# Editing a nanobody against ribosome-binding factor A

The target is bacterial ribosome-binding factor A: MSVLPYKRADRVAELLKEEISRILAEEVKDPRIGMVTITRVRLTDDLRYARVYFSVMGGVQKRDQSLTGLNRAKQFIRAEIRAHTDLRYTPEVEFLYDDSLDYSERIEHLIAEIHRSKENDEA

The starting nanobody, numbered sequentially along its chain, is: QVQLQESGGGLVEAGGSLRLSCLGSGLTSNITQMGWFRQAPGKEREFVASIKKRTGITNYADSVKGRFTISRDNAKNTVYLQMSSLKPEDTAVYYCAGLLRYGGGVWGQGTQVTVSS

In silico complex, binder last:
């Protein structure tokens, strides 16, 4: 019975992911924010509340500093979203760590180690 | 796909200078920010410096401010780390890092910097 590929909230969440990523890359200058990737956005069905998951390259210290910087930049980010999107409401934003990416990075590092060892043996 | 290749590492005496280069190849138009991290034996990888590709905004770890300078040449898809007043505690493997527009990051293979006293 389910036919649709995704909900309105999922479409808007992708828009928010794109816009927040652009704002962080181009507009935000807070030095506490490290090299941050927005990994996913989960938006409520009423489009009023967005959980914005991020990862940051490097160690745990930069993760905490980045969260602090993102929270201080929150209202600027919301203003930029309002200015550059046609959304009826600019959702409230909560920034959260994406712990799943740390696991993925670890797996990729292990795979790279295996490939490096294999290439050295074959070379 | 994006690949990063570091060069310029080596052995240098304390107080000396060294310039690292990081060449990006592949879909480099997707890179929004580049940076340098370092990892000393037995320690966690730590942030050193970053630069935003479009705006040139830089950021430095407190431990290197005033001694290291990050810069870019967008035409060559290259980022540099000029290191001056080097100290033995700067000894580490230095990694180039690239942040992608649509998410995710890429790492170079690393280049060894050794500062002798």
């Amino acid at each position: 019975m389910s036919v649709l590929p995704y909900k309105r909230a999922d479409r808007v969440a992708e828009l928010l992911k794109e816009e927040i990523s652009r704002i962080l890359a181009e507009e935000v200058k807070d030095p506490r924010i490290g090299m941050v990737t927005i990994t996913r956005v989960r938006l409520t069905d009423d489009l009023r509340y967005a959980r914005v998951y991020f990862s940051v390259m490097g160690g745990v210290q930069k993760r905490d500093q980045s969260l602090t910087g993102l929270n201080r930049a929150k209202q600027f980010i919301r203003a930029e979203i309002r200015a550059h999107t046609d959304l009826r409401y600019t959702p409230e934003v909560e920034f959260l760590y994406d712990d799943s990416l740390d696991y993925s990075e670890r797996i990729e590092h292990l795979i790279a180690e295996i490939h490096r060892s294999k290439e050295n043996d074959e070379a | 796909q994006v690949q990063l290749q570091e060069s310029g590492g080596g052995l240098v005496e304390a107080g000396g200078s060294l310039r690292l280069s990081c060449l990006g190849s592949g879909l480099t138009s997707n890179i929004t920010q580049m940076g340098w991290f370092r990892q000393a034996p037995g320690k966690e990888r730590e942030f050193v410096a970053s630069i935003k590709k479009r705006t040139g905004i830089t950021n430095y770890a407190d431990s290197v401010k005033g001694r290291f300078t990050i810069s870019r040449d967008n035409a060559k898809n290259t980022v540099y780390l000029q290191m001056s007043s080097l100290k033995p505690e700067d000894t580490a493997v230095y990694y180039c890092a690239g942040l992608l527009r649509y998410g995710g990051g890429v790492w170079g293979q690393g280049t060894q910097v050794t500062v002798s006293s």

Every structure and binding outcome here is a computed prediction, not a measurement.

## CDR3 and CDR1 around the target's methionines

Would changing the binder's glycine 105 to valine be worthwhile? No, predicted binding declines. Gly105, in CDR3, only grazes the target's Met57, while valine packs against it. However, the binder's Ala97 loses contact with target Met35 and Met57, and its Arg54 loses a salt bridge to target Glu26. These losses may outweigh the added hydrophobic contact.

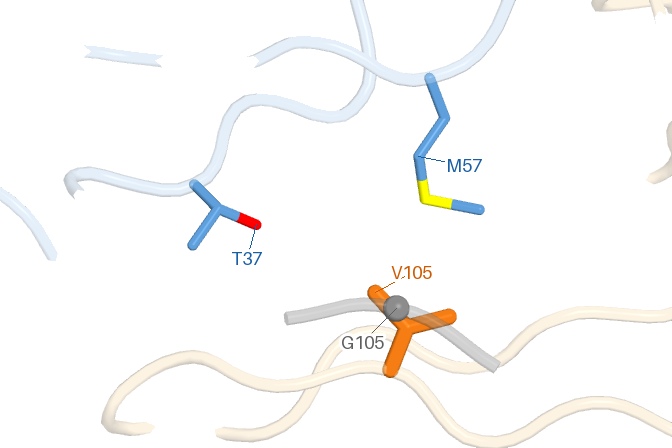
Glycine 105 to valine beside target Thr37 and Met57, with the old side chain gray, the new one orange and target residues blue. Here and below, any dashes link polar atoms that lie close in one sampled model; the text follows the consensus of the predictions, so the two can differ.

Which way does binding move with glycine 35 to phenylalanine and arginine 54 to tyrosine? Sharply downward, in the prediction. In CDR1, phenylalanine presses on target Gly34 and Met35, where glycine hardly reached Met35. The binder's Gln33 and Ser50 lose that methionine, which suggests crowding. In CDR2, Tyr54 gives up the salt bridge to target Glu26 and finds no stable partner. Either edit could be responsible.

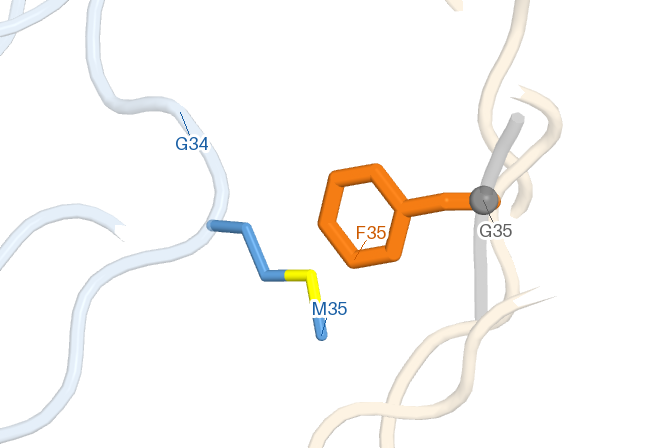
Glycine 35 to phenylalanine, with target Gly34 and Met35.

Can I order glycine 105 to tryptophan without worrying about binding? No, binding is expected to drop. Like valine, tryptophan packs on target Met57, and again the binder's Ala97 loses target Met35. In this design, extra bulk at 105 seems to disturb neighbouring contacts.

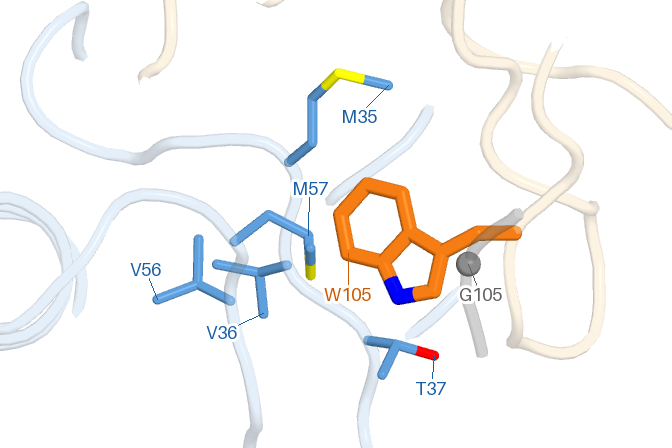
Glycine 105 to tryptophan, with target Met35, Val36, Thr37, Val56 and Met57.

Is the pair glycine 98 to serine and leucine 99 to isoleucine worth adopting? Not especially, as predicted binding barely changes. Serine, like the glycine it replaces in CDR3, only brushes target Met35 and Met57. Isoleucine keeps leucine's contact with target Met35 and trades Val36 for Met57, plausibly an even exchange of hydrophobic partners.

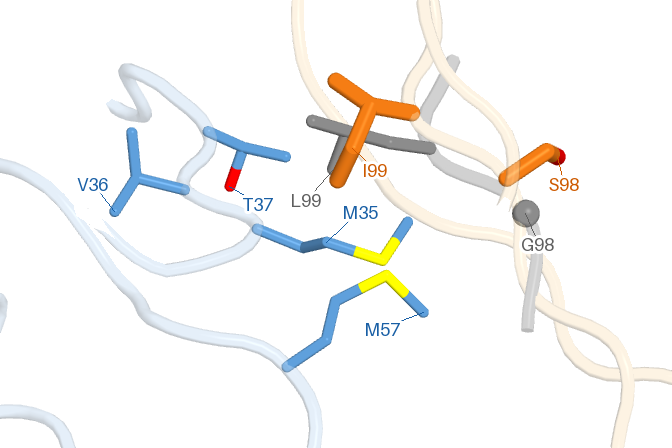
Leucine 99 to isoleucine and glycine 98 to serine, with target Met35, Val36, Thr37 and Met57.

In which direction does leucine 99 to glycine take binding? Downward, as modelled. Leu99 rests on the target's Met35 and Val36, whereas glycine has no side chain to cover them. Since this edit stands alone, it suggests that hydrophobic bulk at 99 helps hold the interface together. The starting design remains the running best.

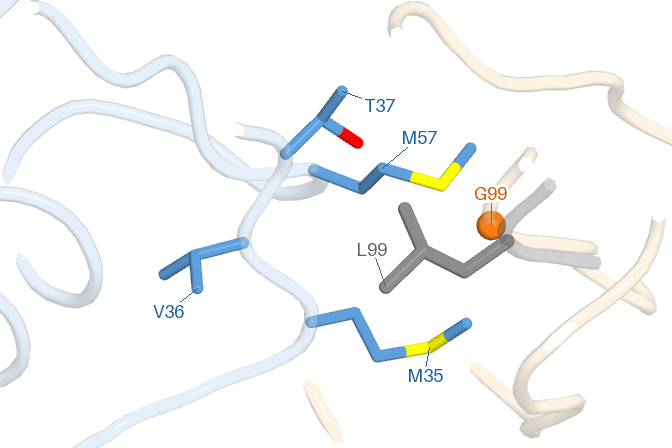
Leucine 99 to glycine, with target Met35, Val36, Thr37 and Met57.

## CDR2 and CDR3 along the target's helix and loop

Could I order glutamine 33 to aspartate, isoleucine 57 to threonine and leucine 100 to phenylalanine without losing binding? Yes, predicted binding improves, and this mutant becomes the running best. Asp33 keeps the contact with target Met35, and Phe100 just reaches target Thr37, where leucine had no steady partner. In CDR2, the smaller, more polar Thr57 keeps target Lys29 and adds Pro31.

Nearby, the binder's Asn59 gains hydrogen bonds to target Lys62 and the backbone of Arg32. A better fit along this loop may offset the losses, which include the binder's Arg54 salt bridge and its Ala97 contact with target Met35. No single edit can take the credit.

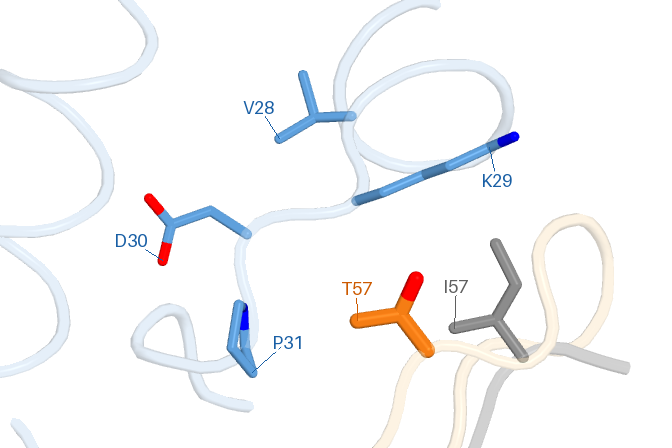
Isoleucine 57 to threonine, with target Val28, Lys29, Asp30 and Pro31.

Would glycine 35 to alanine with arginine 54 to lysine be worth keeping? No, predicted binding falls steeply. Lysine preserves the positive charge and the packing on target Glu26. Alanine now presses on target Met35, while the binder's Ser50 loses that contact and its Asn59 loses the newly gained hydrogen bonds. Even a methyl group may be too much at 35, though this pair does not isolate it.

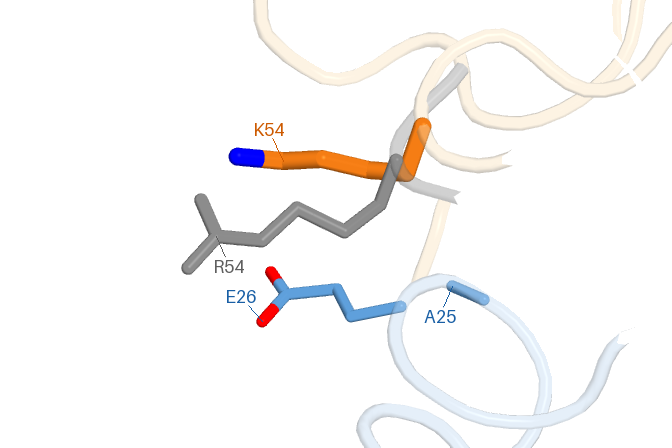
Arginine 54 to lysine, with target Ala25 and Glu26.

Where does binding go with lysine 52 to arginine, leucine 99 to isoleucine and phenylalanine 100 to leucine? Far downward, by prediction. Lys52 in CDR2 touches the target only lightly, while arginine packs on target Ala25 and hydrogen bonds to the backbone of Gly34. Ile99 lets go of target Val36, and Leu100 grazes target Thr37 as phenylalanine did. The binder's Asn59 and Tyr60 lose hydrogen bonds to target Arg32 and Lys62, respectively. The larger arginine may shift CDR2, but the edits cannot be separated.

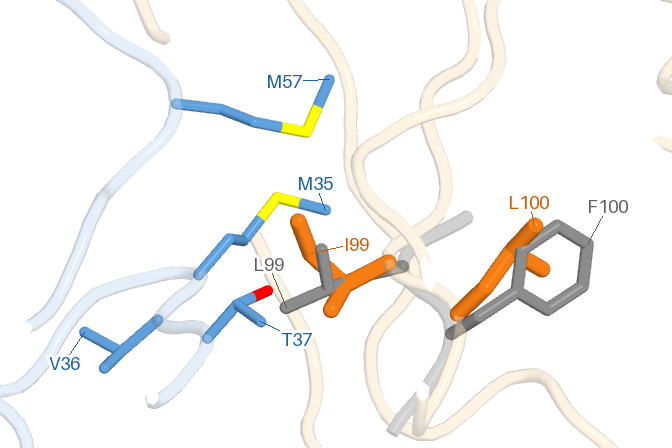
Leucine 99 to isoleucine and phenylalanine 100 to leucine, with target Met35, Val36, Thr37 and Met57.

Is it safe to order asparagine 59 to tyrosine, alanine 97 to leucine and arginine 101 to proline? No, predicted binding collapses, and the complex cannot be modelled reliably. In the running best, Asn59 hydrogen bonds to target Lys62 and the backbone of Pro31, Arg32 and Ile33, a pattern tyrosine is unlikely to reproduce. Ala97 lies against target Met57, where leucine would need more room. Proline cannot replace Arg101's salt bridge to target Glu26. Any of these could contribute.

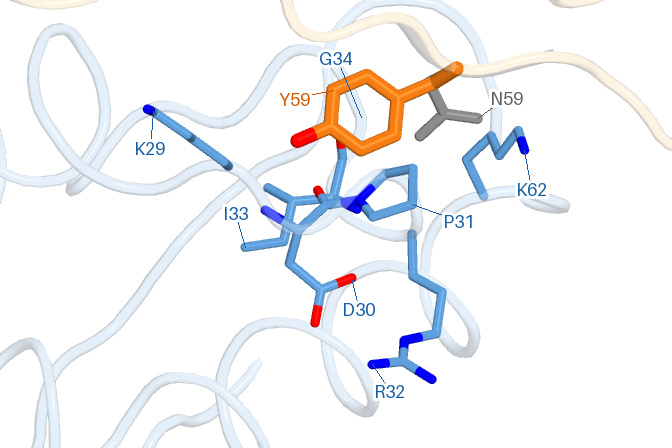
Asparagine 59 to tyrosine, laid onto the earlier design's pose, with target residues Lys29 through Gly34 and Lys62.

Would adopting arginine 54 to tyrosine and alanine 97 to serine pay off? Not really, since predicted binding stays about level. Tyrosine packs on target Glu26 as arginine did, and the still small Ser97 keeps target Met57. Position 54 appears not to need a charge here. That casts suspicion on Phe35 in the earlier mutant containing Tyr54, although the surrounding sequence differs.

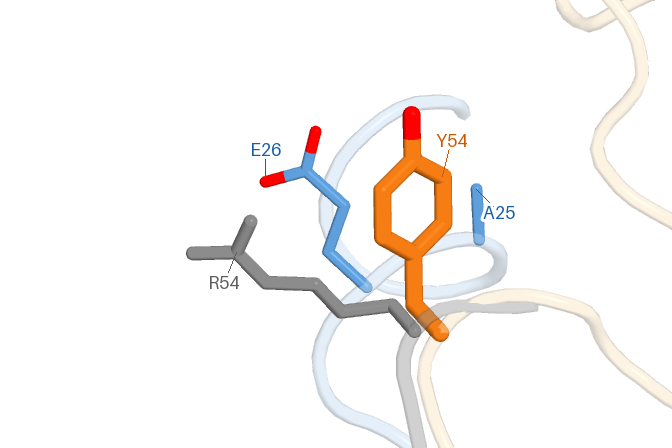
Arginine 54 to tyrosine, with target Ala25 and Glu26.

Which way do arginine 54 to valine and tyrosine 102 to arginine move binding? Upward, in the prediction, making this mutant the running best. The compact Val54 still packs on target Glu26. In CDR3, Tyr102 lay against target Glu18 and Ser21, whereas arginine merely skims target Thr37. These contacts do not explain the gain. A positive charge near the helix's glutamates might help, but neither edit is tested alone.

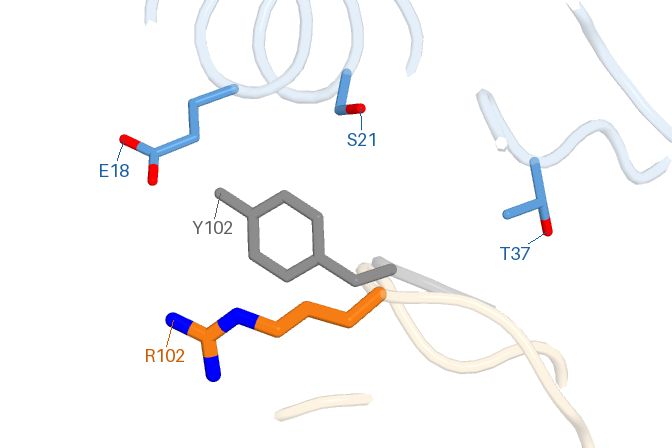
Tyrosine 102 to arginine, with target Glu18, Ser21 and Thr37.

## CDR1 and CDR2 from target Glu26 to Met35

Can I order aspartate 33 to glutamate with methionine 34 to threonine and expect binding to hold? No, a large drop is predicted. Both CDR1 positions meet target Met35 much as before, 33 closely and 34 faintly. Elsewhere, the binder's Arg101 comes close to the like-charged target Arg22, and its Asn59 and Tyr60 lose hydrogen bonds to target Arg32 and Lys62. Position 34 usually points into a nanobody's core, so threonine may alter how the loops are supported.

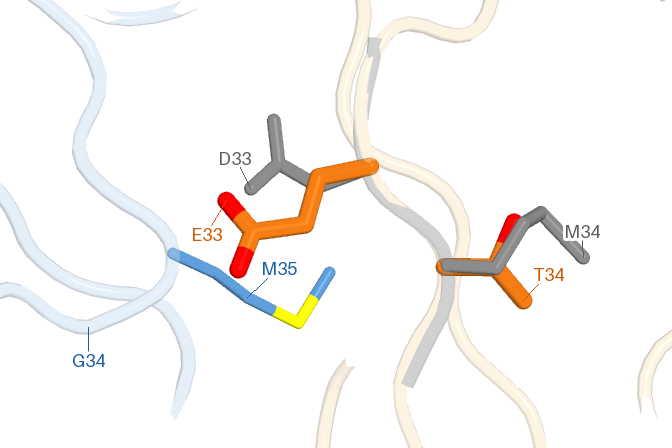
Aspartate 33 to glutamate and methionine 34 to threonine, with target Gly34 and Met35 and the old binder laid onto the new pose.

Would threonine 55 to leucine be worth keeping? No, modelled binding weakens. Thr55 in CDR2 packs on target Glu26, Glu27 and Lys29. Leucine adds target Val28, but the backbone of the binder's Tyr60 loses its hydrogen bond to target Lys62. This heavily charged patch may suit a small polar side chain better than a larger, greasy one.

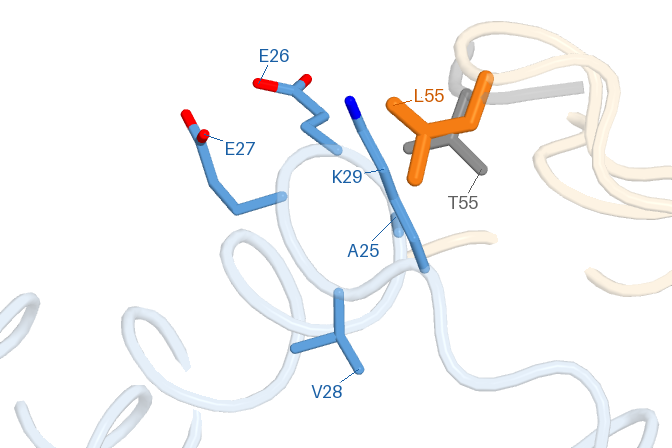
Threonine 55 to leucine, with target residues Ala25 through Lys29.

In which direction does binding move with glycine 35 to glutamate and threonine 57 to asparagine? Steeply downward, by prediction, with no dependable arrangement of the two proteins. In the earlier pose, glutamate would put bulk and charge beside target Met35. Asparagine would replace the branched side chain that packs on target Lys29 and Pro31. The earlier mutants at 35 make glutamate the likelier cause.

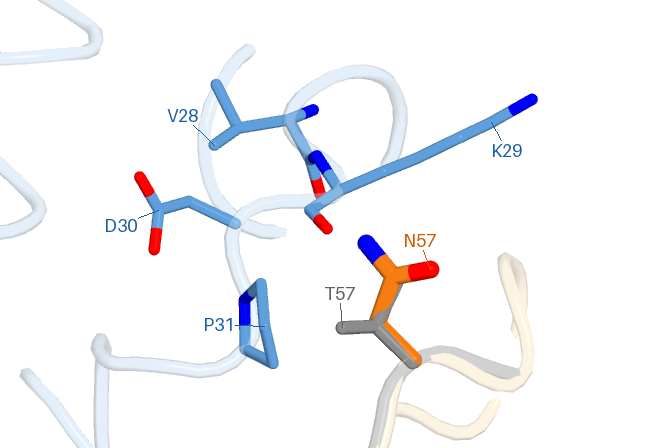
Threonine 57 to asparagine, laid onto the earlier design's pose, with target Val28, Lys29, Asp30 and Pro31.

Could I safely order valine 54 to asparagine, asparagine 59 to isoleucine and leucine 99 to isoleucine? No, binding is expected to fall sharply. Asn54 retains target Glu26, and Ile99 exchanges target Val36 for Thr37. Ile59 still packs on target Pro31, but its hydrocarbon side chain cannot make asparagine's hydrogen bonds to the target's loop backbone and Lys62. The binder's Thr57 also loses target Pro31, and its Tyr60 loses target Lys62. The missing amide at 59 is the most plausible cause, though it is not isolated.

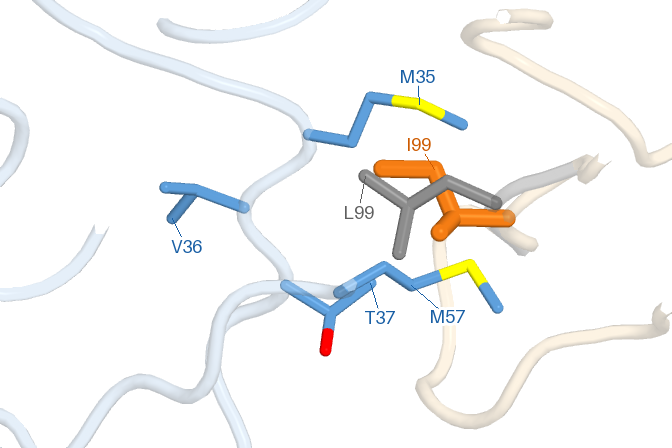
Leucine 99 to isoleucine, with target Met35, Val36, Thr37 and Met57 and the old binder laid onto the new pose.

## CDR3 and CDR1 beside target Met57 and beyond

Would glycine 105 to valine be worth adopting in the present running best? Yes, predicted binding improves, and this mutant takes over as the running best. Valine again turns a glancing touch on target Met57 into hydrophobic packing. The binder's Lys52 gains a hydrogen bond to the backbone of target Gly34, while its Asn59 loses the one to Arg32 and its Thr57 leaves target Lys29.

The same edit lowered predicted binding in the starting design, so its effect depends on the other residues. Perhaps it costs less now because the binder's Arg54 salt bridge and its Ala97 contact with target Met35 are already gone.

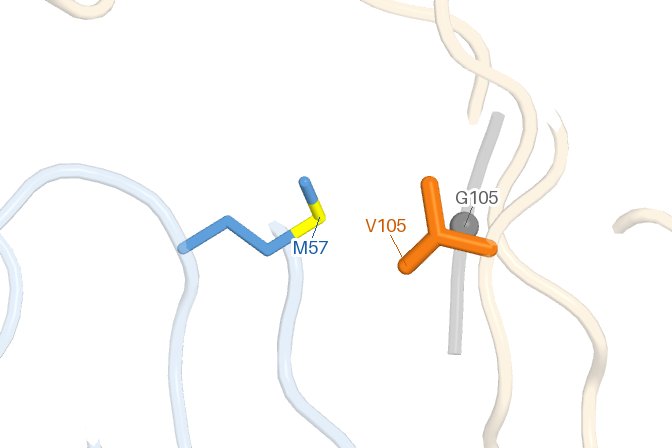
Glycine 105 to valine, with target Met57.

Which way does glycine 35 to lysine send binding? Far downward, as computed, and the binder has no reliable placement on the target. This time position 35 changes alone. Together with the mutants carrying phenylalanine, alanine and glutamate, the result suggests that the binder's Gly35 leaves room for target Met35, which any side chain would crowd.

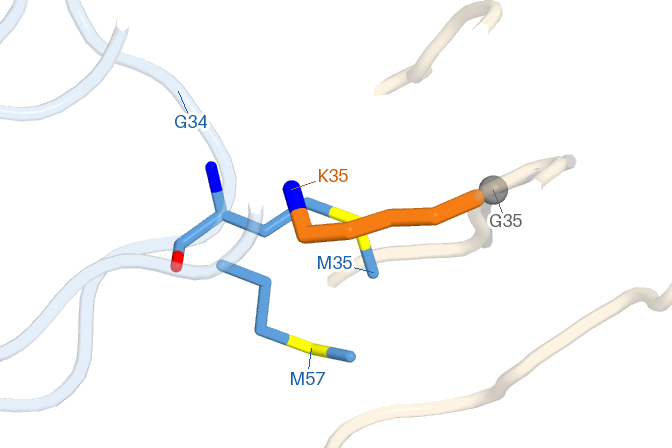
Glycine 35 to lysine, laid onto the earlier design's pose, with target Gly34, Met35 and Met57.

Can I order asparagine 30 to arginine without worrying about binding? Yes, binding is predicted to hold steady. Neither side chain makes a lasting target contact from this CDR1 position, so the added charge seems to have little to act on. The edit is not carried forward.

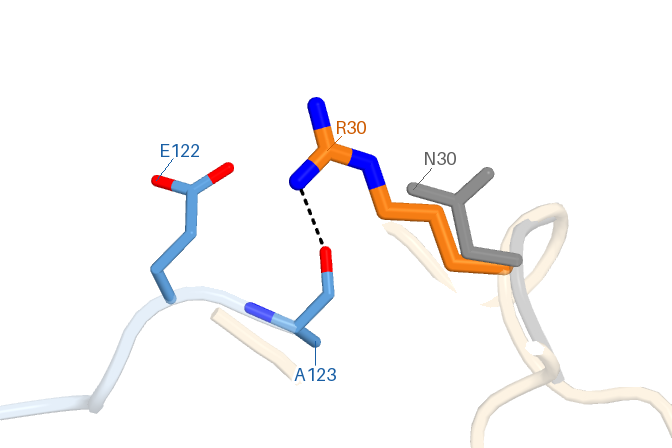
Asparagine 30 to arginine, with target Glu122 and Ala123 and the old binder laid onto the new pose.

## The whole interface

The best design overall carries Asp33, Val54, Thr57, Phe100, Arg102 and Val105. Its interface is modelled with confidence, and its predicted binding is far better than the starting design's.

Its sequence is: QVQLQESGGGLVEAGGSLRLSCLGSGLTSNITDMGWFRQAPGKEREFVASIKKVTGTTNYADSVKGRFTISRDNAKNTVYLQMSSLKPEDTAVYYCAGLFRRGGVVWGQGTQVTVSS

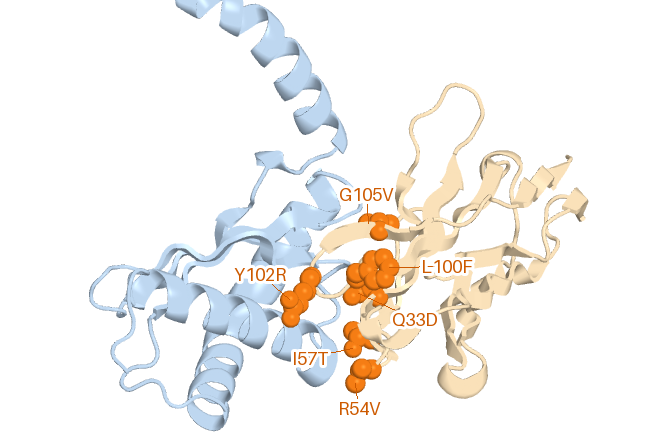
The whole final complex, with the target pale blue, the binder pale orange and side chains that differ from the start as orange spheres.

The predictions favor a close, largely hydrophobic fit around the target's Met35 and Met57. The binder's Asp33, Phe37, Ser50 and Leu99 surround the first, while its Phe37, Val105 and Trp107 cover the second. Position 99 needs hydrophobic bulk, and position 35 should stay glycine. Valine at 105 is favored only once the other retained edits are present.

Along the target's loop, the predictions favor compact polar side chains: Thr55 against target Glu26 and Lys29, Thr57 against target Pro31, and Asn59 hydrogen bonding to the target's Pro31 backbone and Lys62. On the target's helix, the binder's Arg101 and Arg102 form salt bridges with Glu26 and Glu18 in the final model, while binder position 54 can pack without a charge.

The edits to avoid, on these predictions, are any side chain at binder position 35, glycine at 99, leucine at 55 and probably any loss of the amide at 59. Added contact is not enough when it disturbs the packing and hydrogen bonds already in place.